Student: How does a helical binder grip a site where nonpolar side chains lie among acidic groups and exposed backbone, all needing different partners? The target is a helix-turn-helix DNA binding domain protein from an unclassified Sourvirus.

The target sequence is: MTRQSYVEGQGELLRARRNYMGLDPVDLAELLGFNADSGAQHVKKIERNQKDCPEAVFTRVAELTRAFDVIVDDLIEDWETNGAPEVMPIVRGCDPLYRAAAGRAAVEYGNITPIIVGGDQPQTARKAG

The starting minibinder, of 63 residues, is: DAAVLRYLRRAIRSLQRKIDDLRALIAAKKEQGEDDTEATEMLRIVQGNFREASALLRGLLAQ

Computed backbone of the complex, before any changes:
Amino acid sequence: MTRQSYVEGQGELLRARRNYMGLDPVDLAELLGFNADSGAQHVKKIERNQKDCPEAVFTRVAELTRAFDVIVDDLIEDWETNGAPEVMPIVRGCDPLYRAAAGRAAVEYGNITPIIVGGDQPQTARKAG
Amino acid sequence: DAAVLRYLRRAIRSLQRKIDDLRALIAAKKEQGEDDTEATEMLRIVQGNFREASALLRGLLAQ
């Protein structure tokens, strides 16, 4: 692989993959290892074609999409084999890929109620404005 | 339920890693004289989530 190459004009595909996985920009930034302070903005700039996307990042997002699908399938298969919970905890601030996949799997399986775990309210992370 | 327990263990491990990373970030900011207010607030939120997930796991294991 060349040391650093970029993919131009693919921000909308990147955004579509992030949305498919049900991830916010901050979640994707975490999974890509971007800086916690600025990573979400970096993701947004790439998605808007305001910055070129490194080829390695673009490839990594495709790999994350595959991993997401595997996690969803594995959860559903496990629930079919070993019994599904009636209630599935969704823990705030944990591994975003697994958290999002668990939510998708619960919806696909059906009859599973997600419950938010994490006592602090999102109000402390309020939007700017 | 084994699926719920696996998810909770993974979530708790993820939260612990974030706590460790935030503590290191805060220490670096203090050493450099930088403002650590945002990182400190994030640490408190993540610690709260860690405590709640851990309490849920303990409750399930006691059953």
């Amino acid at each position: 692989m060349t040391r650093q190459s970029y993919v131009e004009g693919q921000g909308e595909l990147l955004r579509a993959r992030r949305n498919y996985m049900g991830l916010d920009p901050v979640d994707l930034a975490e999974l890509l290892g971007f800086n916690a302070d600025s990573g979400a903005q970096h993701v947004k700039k790439i998605e808007r074609n305001q910055k070129d996307c490194p080829e390695a990042v673009f490839t990594r997002v495709a790999e994350l999409t595959r991993a997401f699908d595997v996690i969803v399938d594995d959860l559903i298969e496990d629930w079919e084999t070993n019994g599904a919970p009636e209630v599935m905890p969704i823990v705030r601030g944990c591994d975003p890929l697994y958290r999002a996949a668990a939510g998708r799997a619960a919806v696909e399986y059906g009859n599973i109620t997600p419950i938010i775990v994490g006592g602090d309210q999102p109000q402390t992370a309020r939007k700017a404005g | 339920d084994a699926a719920v327990l696996r998810y909770l263990r993974r979530a708790i491990r993820s939260l612990q890693r974030k706590i460790d990373d935030l503590r290191a970030l805060i220490a670096a900011k203090k050493e450099q004289g930088e403002d650590d207010t945002e990182a400190t607030e994030m640490l408190r939120i993540v610690q709260g989530n860690f405590r709640e997930a851990s309490a849920l796991l303990r409750g399930l294991l006691a059953q």

Tutor: It has to cover the nonpolar surface while satisfying the polar groups it takes out of water. The structures and binding effects here may be plausible, but all are computed, not measured.

Student: The first step changes binder leucine 8 to isoleucine. The leucine, in helix 1, rests against target Pro89. What happens?

Tutor: Expected affinity is about the same, so the starting design remains the current lead. Ile8 also meets that proline, although binder Tyr7 loses touch with it. Either isomer seems able to cover the ring.

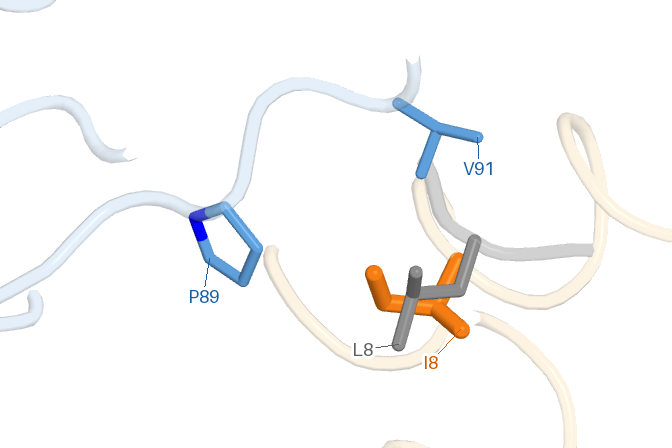
Leucine 8 to isoleucine, with the old side chain gray, the new one orange, and target Pro89 and Val91 blue. Throughout, dashed lines are the polar contacts of just the one model drawn; the text follows the consensus of the predictions, so the two can differ.

Student: What about aspartate 1 to serine? The aspartate lies in the binder's opening loop, against target Pro85.

Tutor: This is expected to enhance affinity greatly, and the variant becomes the current lead. Ser1 hydrogen bonds to target Asp78 and Trp79, while binder Ala3 settles against target Leu75 and Asp78, bonding to the latter through its backbone. Some contacts go, including binder Arg6's salt bridge to Asp78. A neutral hydroxyl can probably approach this acidic spot where a carboxylate is repelled.

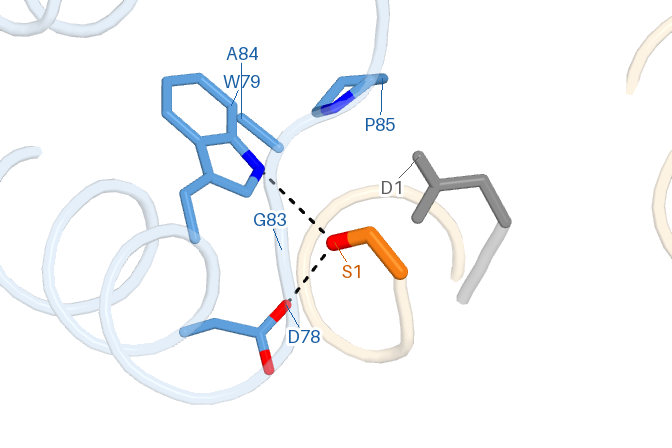
Aspartate 1 to serine, with target Asp78, Trp79 and Pro85.

Student: In binder helix 2, Asn49 hydrogen bonds to the backbone of target Arg92 and Gly119 and lies against Arg92 and Gly118. How does asparagine 49 to aspartate fare?

Tutor: It is expected to reduce affinity sharply. Asp49 keeps both glycine contacts but loses Arg92. The likely reason is that an amide can donate a hydrogen bond to backbone, which a carboxylate cannot.

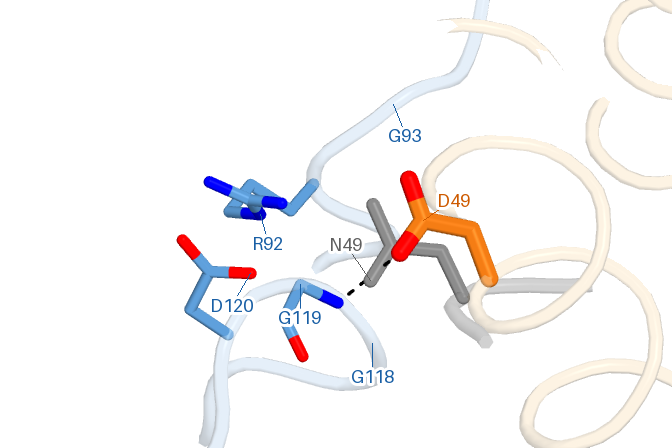
Asparagine 49 to aspartate, with target Arg92, Gly118 and Gly119.

Student: And serine 1 to lysine, where the binder's serine bonds to target Asp78 and Trp79?

Tutor: A large reduction in affinity is expected. Lys1 finds no stable partner, and binder Ala3 loses its backbone bond to Asp78. Opposite charge apparently cannot substitute for a short, well-placed hydroxyl.

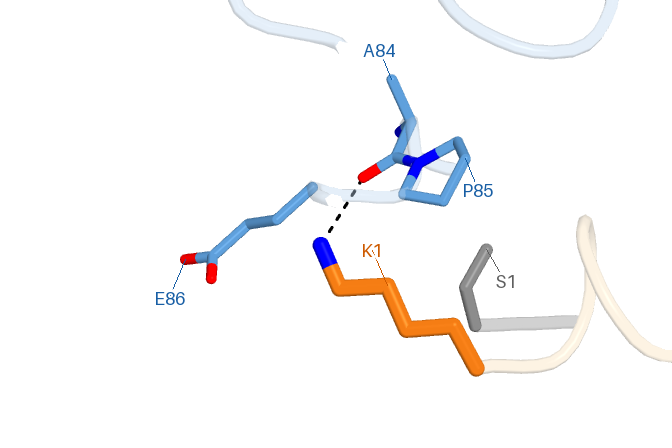
Serine 1 to lysine, the old binder laid onto the new pose, with target Ala84, Pro85 and Glu86.

Student: Val4, in binder helix 1, sits against target Trp79 and Pro89. What does valine 4 to serine do?

Tutor: That replacement is expected to reduce affinity greatly. Ser4 bonds to the backbone of target Val87, but the valine's packing disappears, as do both hydrogen bonds from binder Ser1. Nonpolar contact here may hold the binder's tip in place.

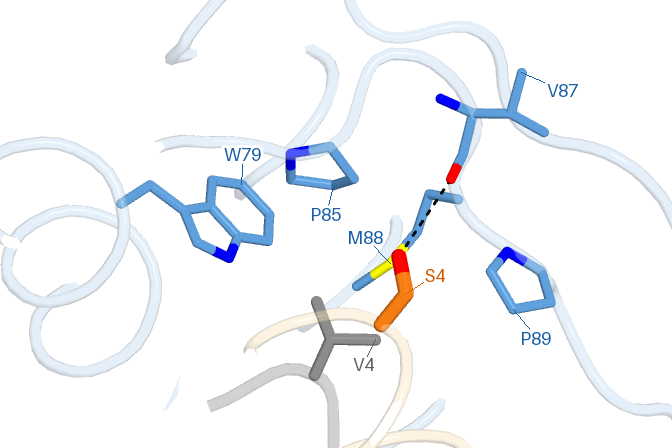
Valine 4 to serine, with target Trp79, Val87 and Pro89.

Student: The next step pairs arginine 10 to glycine in helix 1 with glutamate 52 to aspartate in helix 2. The arginine touches and hydrogen bonds to target Tyr98; the glutamate touches target Gly118 and bonds to its backbone.

Tutor: Together they are expected to leave affinity essentially unchanged, and neither is kept. Gly10 only grazes Tyr98, and Asp52 meets Gly118 without the bond. Binder Tyr7 trades its bonds to the backbone of target Pro89 and Val91 for one to that of Tyr98, which may partly compensate.

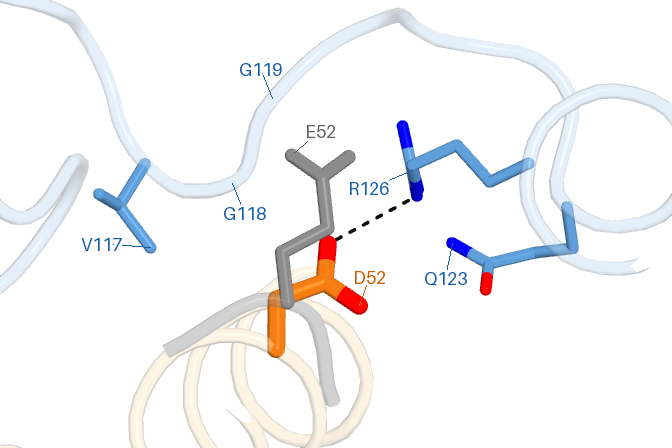
Glutamate 52 to aspartate, with target Val117, Gly118 and Gly119.

Student: What of valine 4 to leucine, at the binder's contact with target Trp79 and Pro89?

Tutor: Leucine is expected to reduce affinity. It lies against target Met88 and Pro89 but leaves Trp79, which also loses its bond to binder Ser1. The longer side chain seems to fit less well, despite being nonpolar.

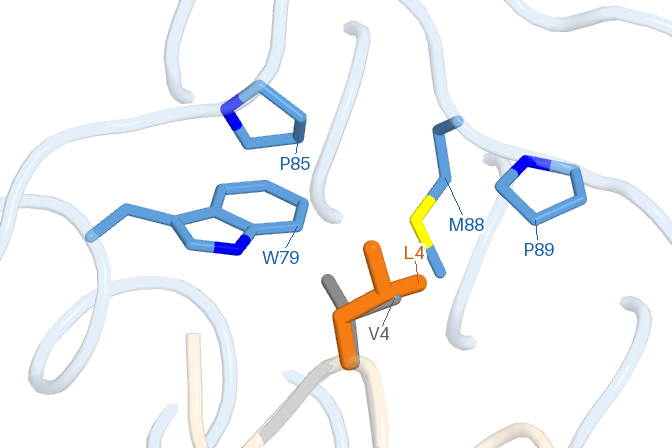
Valine 4 to leucine, with target Trp79, Met88 and Pro89.

Student: Suppose arginine 10 to valine comes with alanine 53 to glutamine. The arginine engages target Tyr98, and the alanine, in helix 2, rests on target Val91.

Tutor: The pair is expected to reduce affinity severely, and no reliable binding arrangement emerges. Glutamine might crowd Val91, or valine might weaken the binder's helix, but their effects cannot be separated.

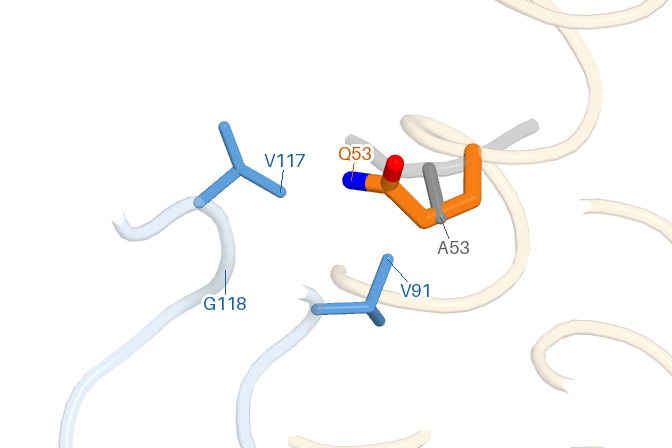
Alanine 53 to glutamine, with target Val91, Val117 and Gly118.

Student: Ser14, in binder helix 1, touches target Cys94 and Asp95 and bonds to the latter's backbone. What follows from serine 14 to methionine?

Tutor: Expected affinity falls steeply. The binder's placement becomes uncertain, so there are no new contacts to read. Methionine lacks the hydroxyl and is probably too long for such a close approach.

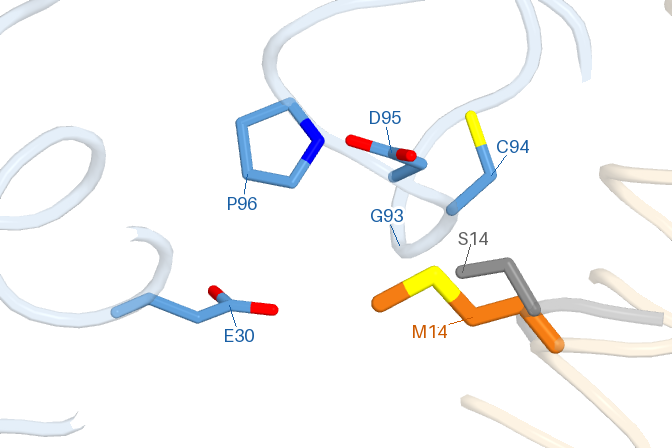
Serine 14 to methionine, with target Cys94 and Asp95.

Student: Its neighbor Leu15 covers target Gly93 and Cys94. How about leucine 15 to tyrosine?

Tutor: This is expected to reduce affinity greatly, again without a dependable pose. A rigid phenol ring may not fit against this target loop as leucine does.

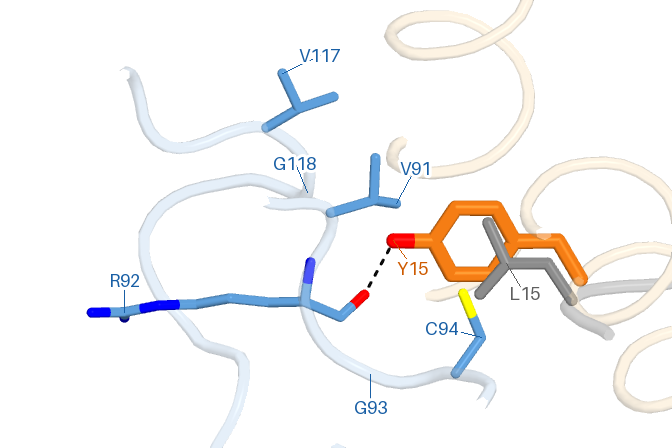
Leucine 15 to tyrosine, with target Gly93 and Cys94.

Student: Back at the binder leucine resting on target Pro89, what does leucine 8 to arginine do?

Tutor: Greatly reduced affinity is expected, and the binder cannot be placed with confidence. Since isoleucine is tolerated, the likely trouble is a long, charged side chain at a nonpolar contact.

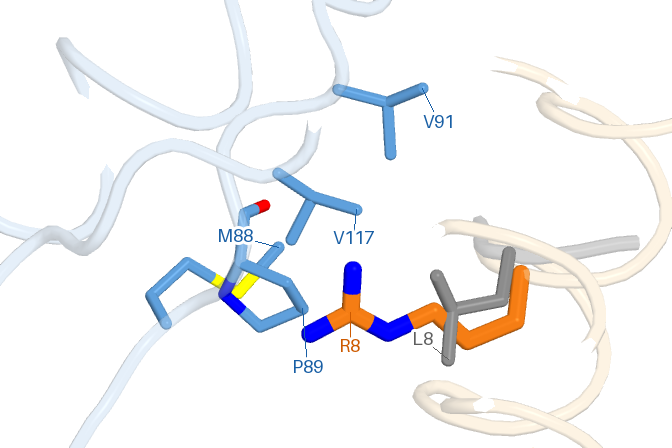
Leucine 8 to arginine, the variant laid onto the earlier design's pose, with target Pro89 and Val91.

Student: And serine 1 to arginine, at the binder's hydrogen bonds to target Asp78 and Trp79?

Tutor: Arginine is expected to reduce affinity sharply. It makes no lasting contact, binder Ala3 loses target Leu75 and its bond to Asp78, and binder Val4 shifts from target Trp79 to Pro85. As with lysine, a long cation seems to unsettle the tip.

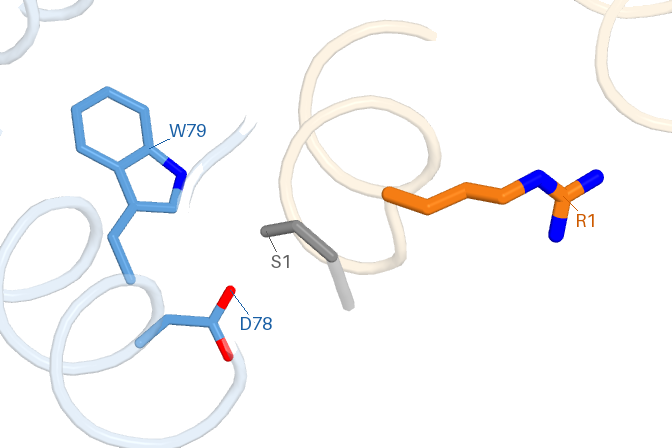
Serine 1 to arginine, with target Asp78 and Trp79.

Student: Ala3, early in binder helix 1, touches target Leu75 and Asp78, with a backbone bond to Asp78. What about alanine 3 to isoleucine?

Tutor: The expected reduction in affinity is large. Ile3 lies against target Asp78 and Trp79, while binder Ser1 and Val4 both lose Trp79. The added bulk probably displaces these neighbors, outweighing a new salt bridge from binder Arg10 to target Asp95.

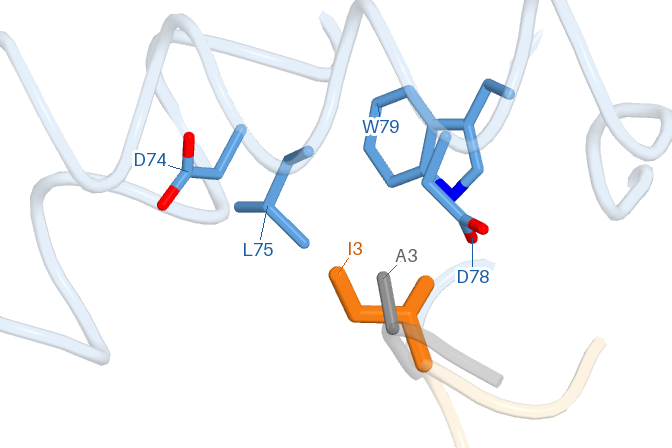
Alanine 3 to isoleucine, with target Leu75, Asp78 and Trp79.

Student: Another step combines alanine 2 to tyrosine with valine 4 to phenylalanine. The alanine just brushes target Asp78; the valine meets target Trp79 and Pro89.

Tutor: These are expected to reduce affinity greatly. Tyr2 still scarcely reaches Asp78, and Phe4 meets target Met88 and Pro89 but not Trp79. Binder Tyr7 and Leu8 lose their packing against target Val91 and Pro89, respectively. Crowding at position 4 would agree with the leucine result, though neither replacement is isolated.

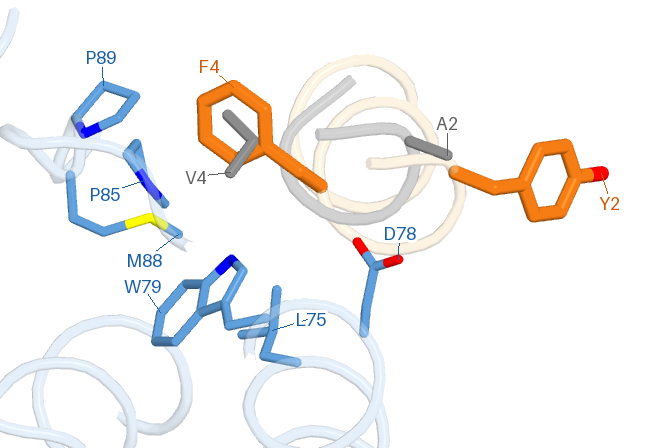
Valine 4 to phenylalanine and alanine 2 to tyrosine, with target Asp78, Trp79, Met88 and Pro89.

Student: In binder helix 2, what about valine 46 to isoleucine with glutamate 52 to aspartate? The valine has no consistent target contact, and the glutamate touches target Gly118 and bonds to its backbone.

Tutor: This combination is expected to enhance affinity, and both replacements enter the current lead. Ile46 lightly brushes target Gly93, and Asp52 stays against Gly118 without the bond. These contacts do not explain the gain, and neither replacement can take the credit alone.

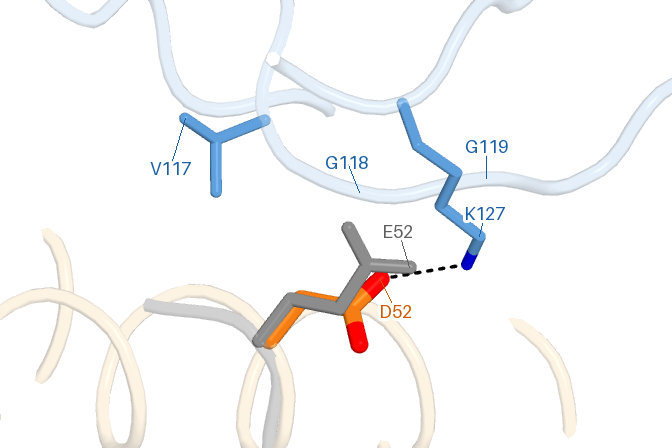
Glutamate 52 to aspartate, with target Val117, Gly118 and Gly119.

Student: Now take leucine 15 to glutamate with lysine 18 to histidine, in helix 1. The leucine covers target Gly93 and Cys94; the lysine bonds to their backbone and forms a salt bridge with target Glu30.

Tutor: Expected affinity is greatly reduced. The binder shifts, with Glu15 touching only Cys94 and His18 lying against target Leu31 and Asp95. Binder Ser14 loses its bond to the Asp95 backbone. Adding an acid and removing a cation probably suits this acidic region poorly, though each replacement's share is unknown.

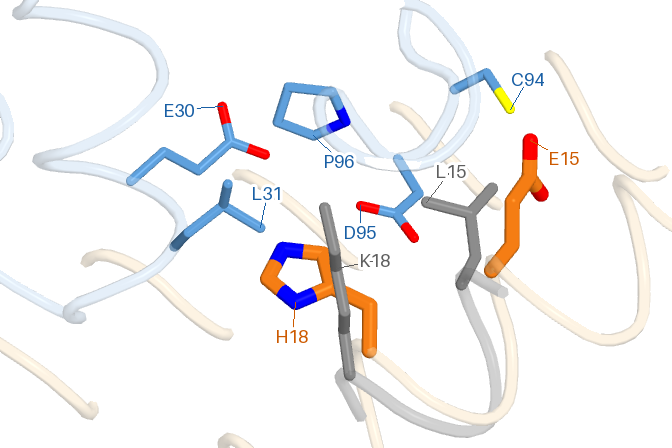
Lysine 18 to histidine and leucine 15 to glutamate, the old binder laid onto the new pose, with target Glu30, Leu31, Cys94 and Asp95.

Student: Leu56, in binder helix 2, touches target Pro89. What does leucine 56 to tyrosine do?

Tutor: It is expected to enhance affinity and joins the current lead. Tyr56 keeps Pro89 and also reaches target Ile115 and Val117, while binder Val4 gains target Met88 and binder Ser14 loses target Cys94. The broad ring likely covers more of the target's nonpolar strand surface.

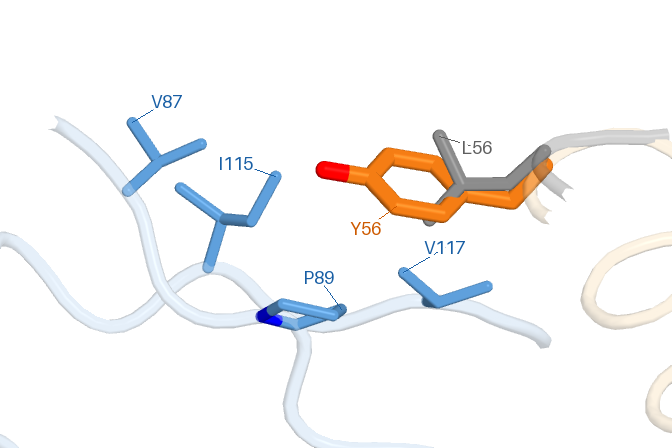
Leucine 56 to tyrosine, with target Pro89, Ile115 and Val117.

Student: Which design comes out best overall?

Tutor: The one carrying aspartate 1 to serine, valine 46 to isoleucine, glutamate 52 to aspartate and leucine 56 to tyrosine. Together they are expected to enhance affinity greatly over the start, and the interface is predicted with confidence.

Its sequence is: SAAVLRYLRRAIRSLQRKIDDLRALIAAKKEQGEDDTEATEMLRIIQGNFRDASAYLRGLLAQ

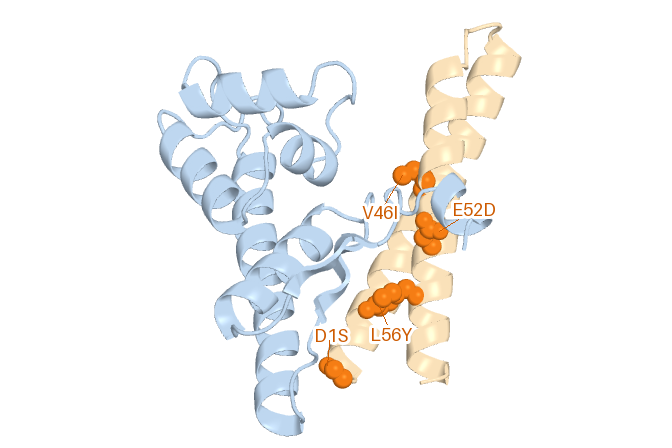
The whole final complex, with the target pale blue, the binder pale orange, and side chains that differ from the start as orange spheres.

Student: So what does this target want from a binder?

Tutor: The predictions favor a compact binder tip, with Ser1 bonding to target Asp78 and Trp79, supported by small Ala3 and Val4. Over the target's strands they favor nonpolar cover from binder Tyr7, leucine or isoleucine at 8, and a broad ring at 56. Along the target's loops, they favor binder Ser14, aliphatic Leu15, the amide of Asn49, and Lys18 paired with target Glu30.

They disfavor charge at binder position 1, extra bulk at 3, 4, 14 or 15, serine at 4, arginine at 8 and aspartate at 49. Positions 10, 18, 46, 52 and 53 change only in pairs, so their individual needs are less certain.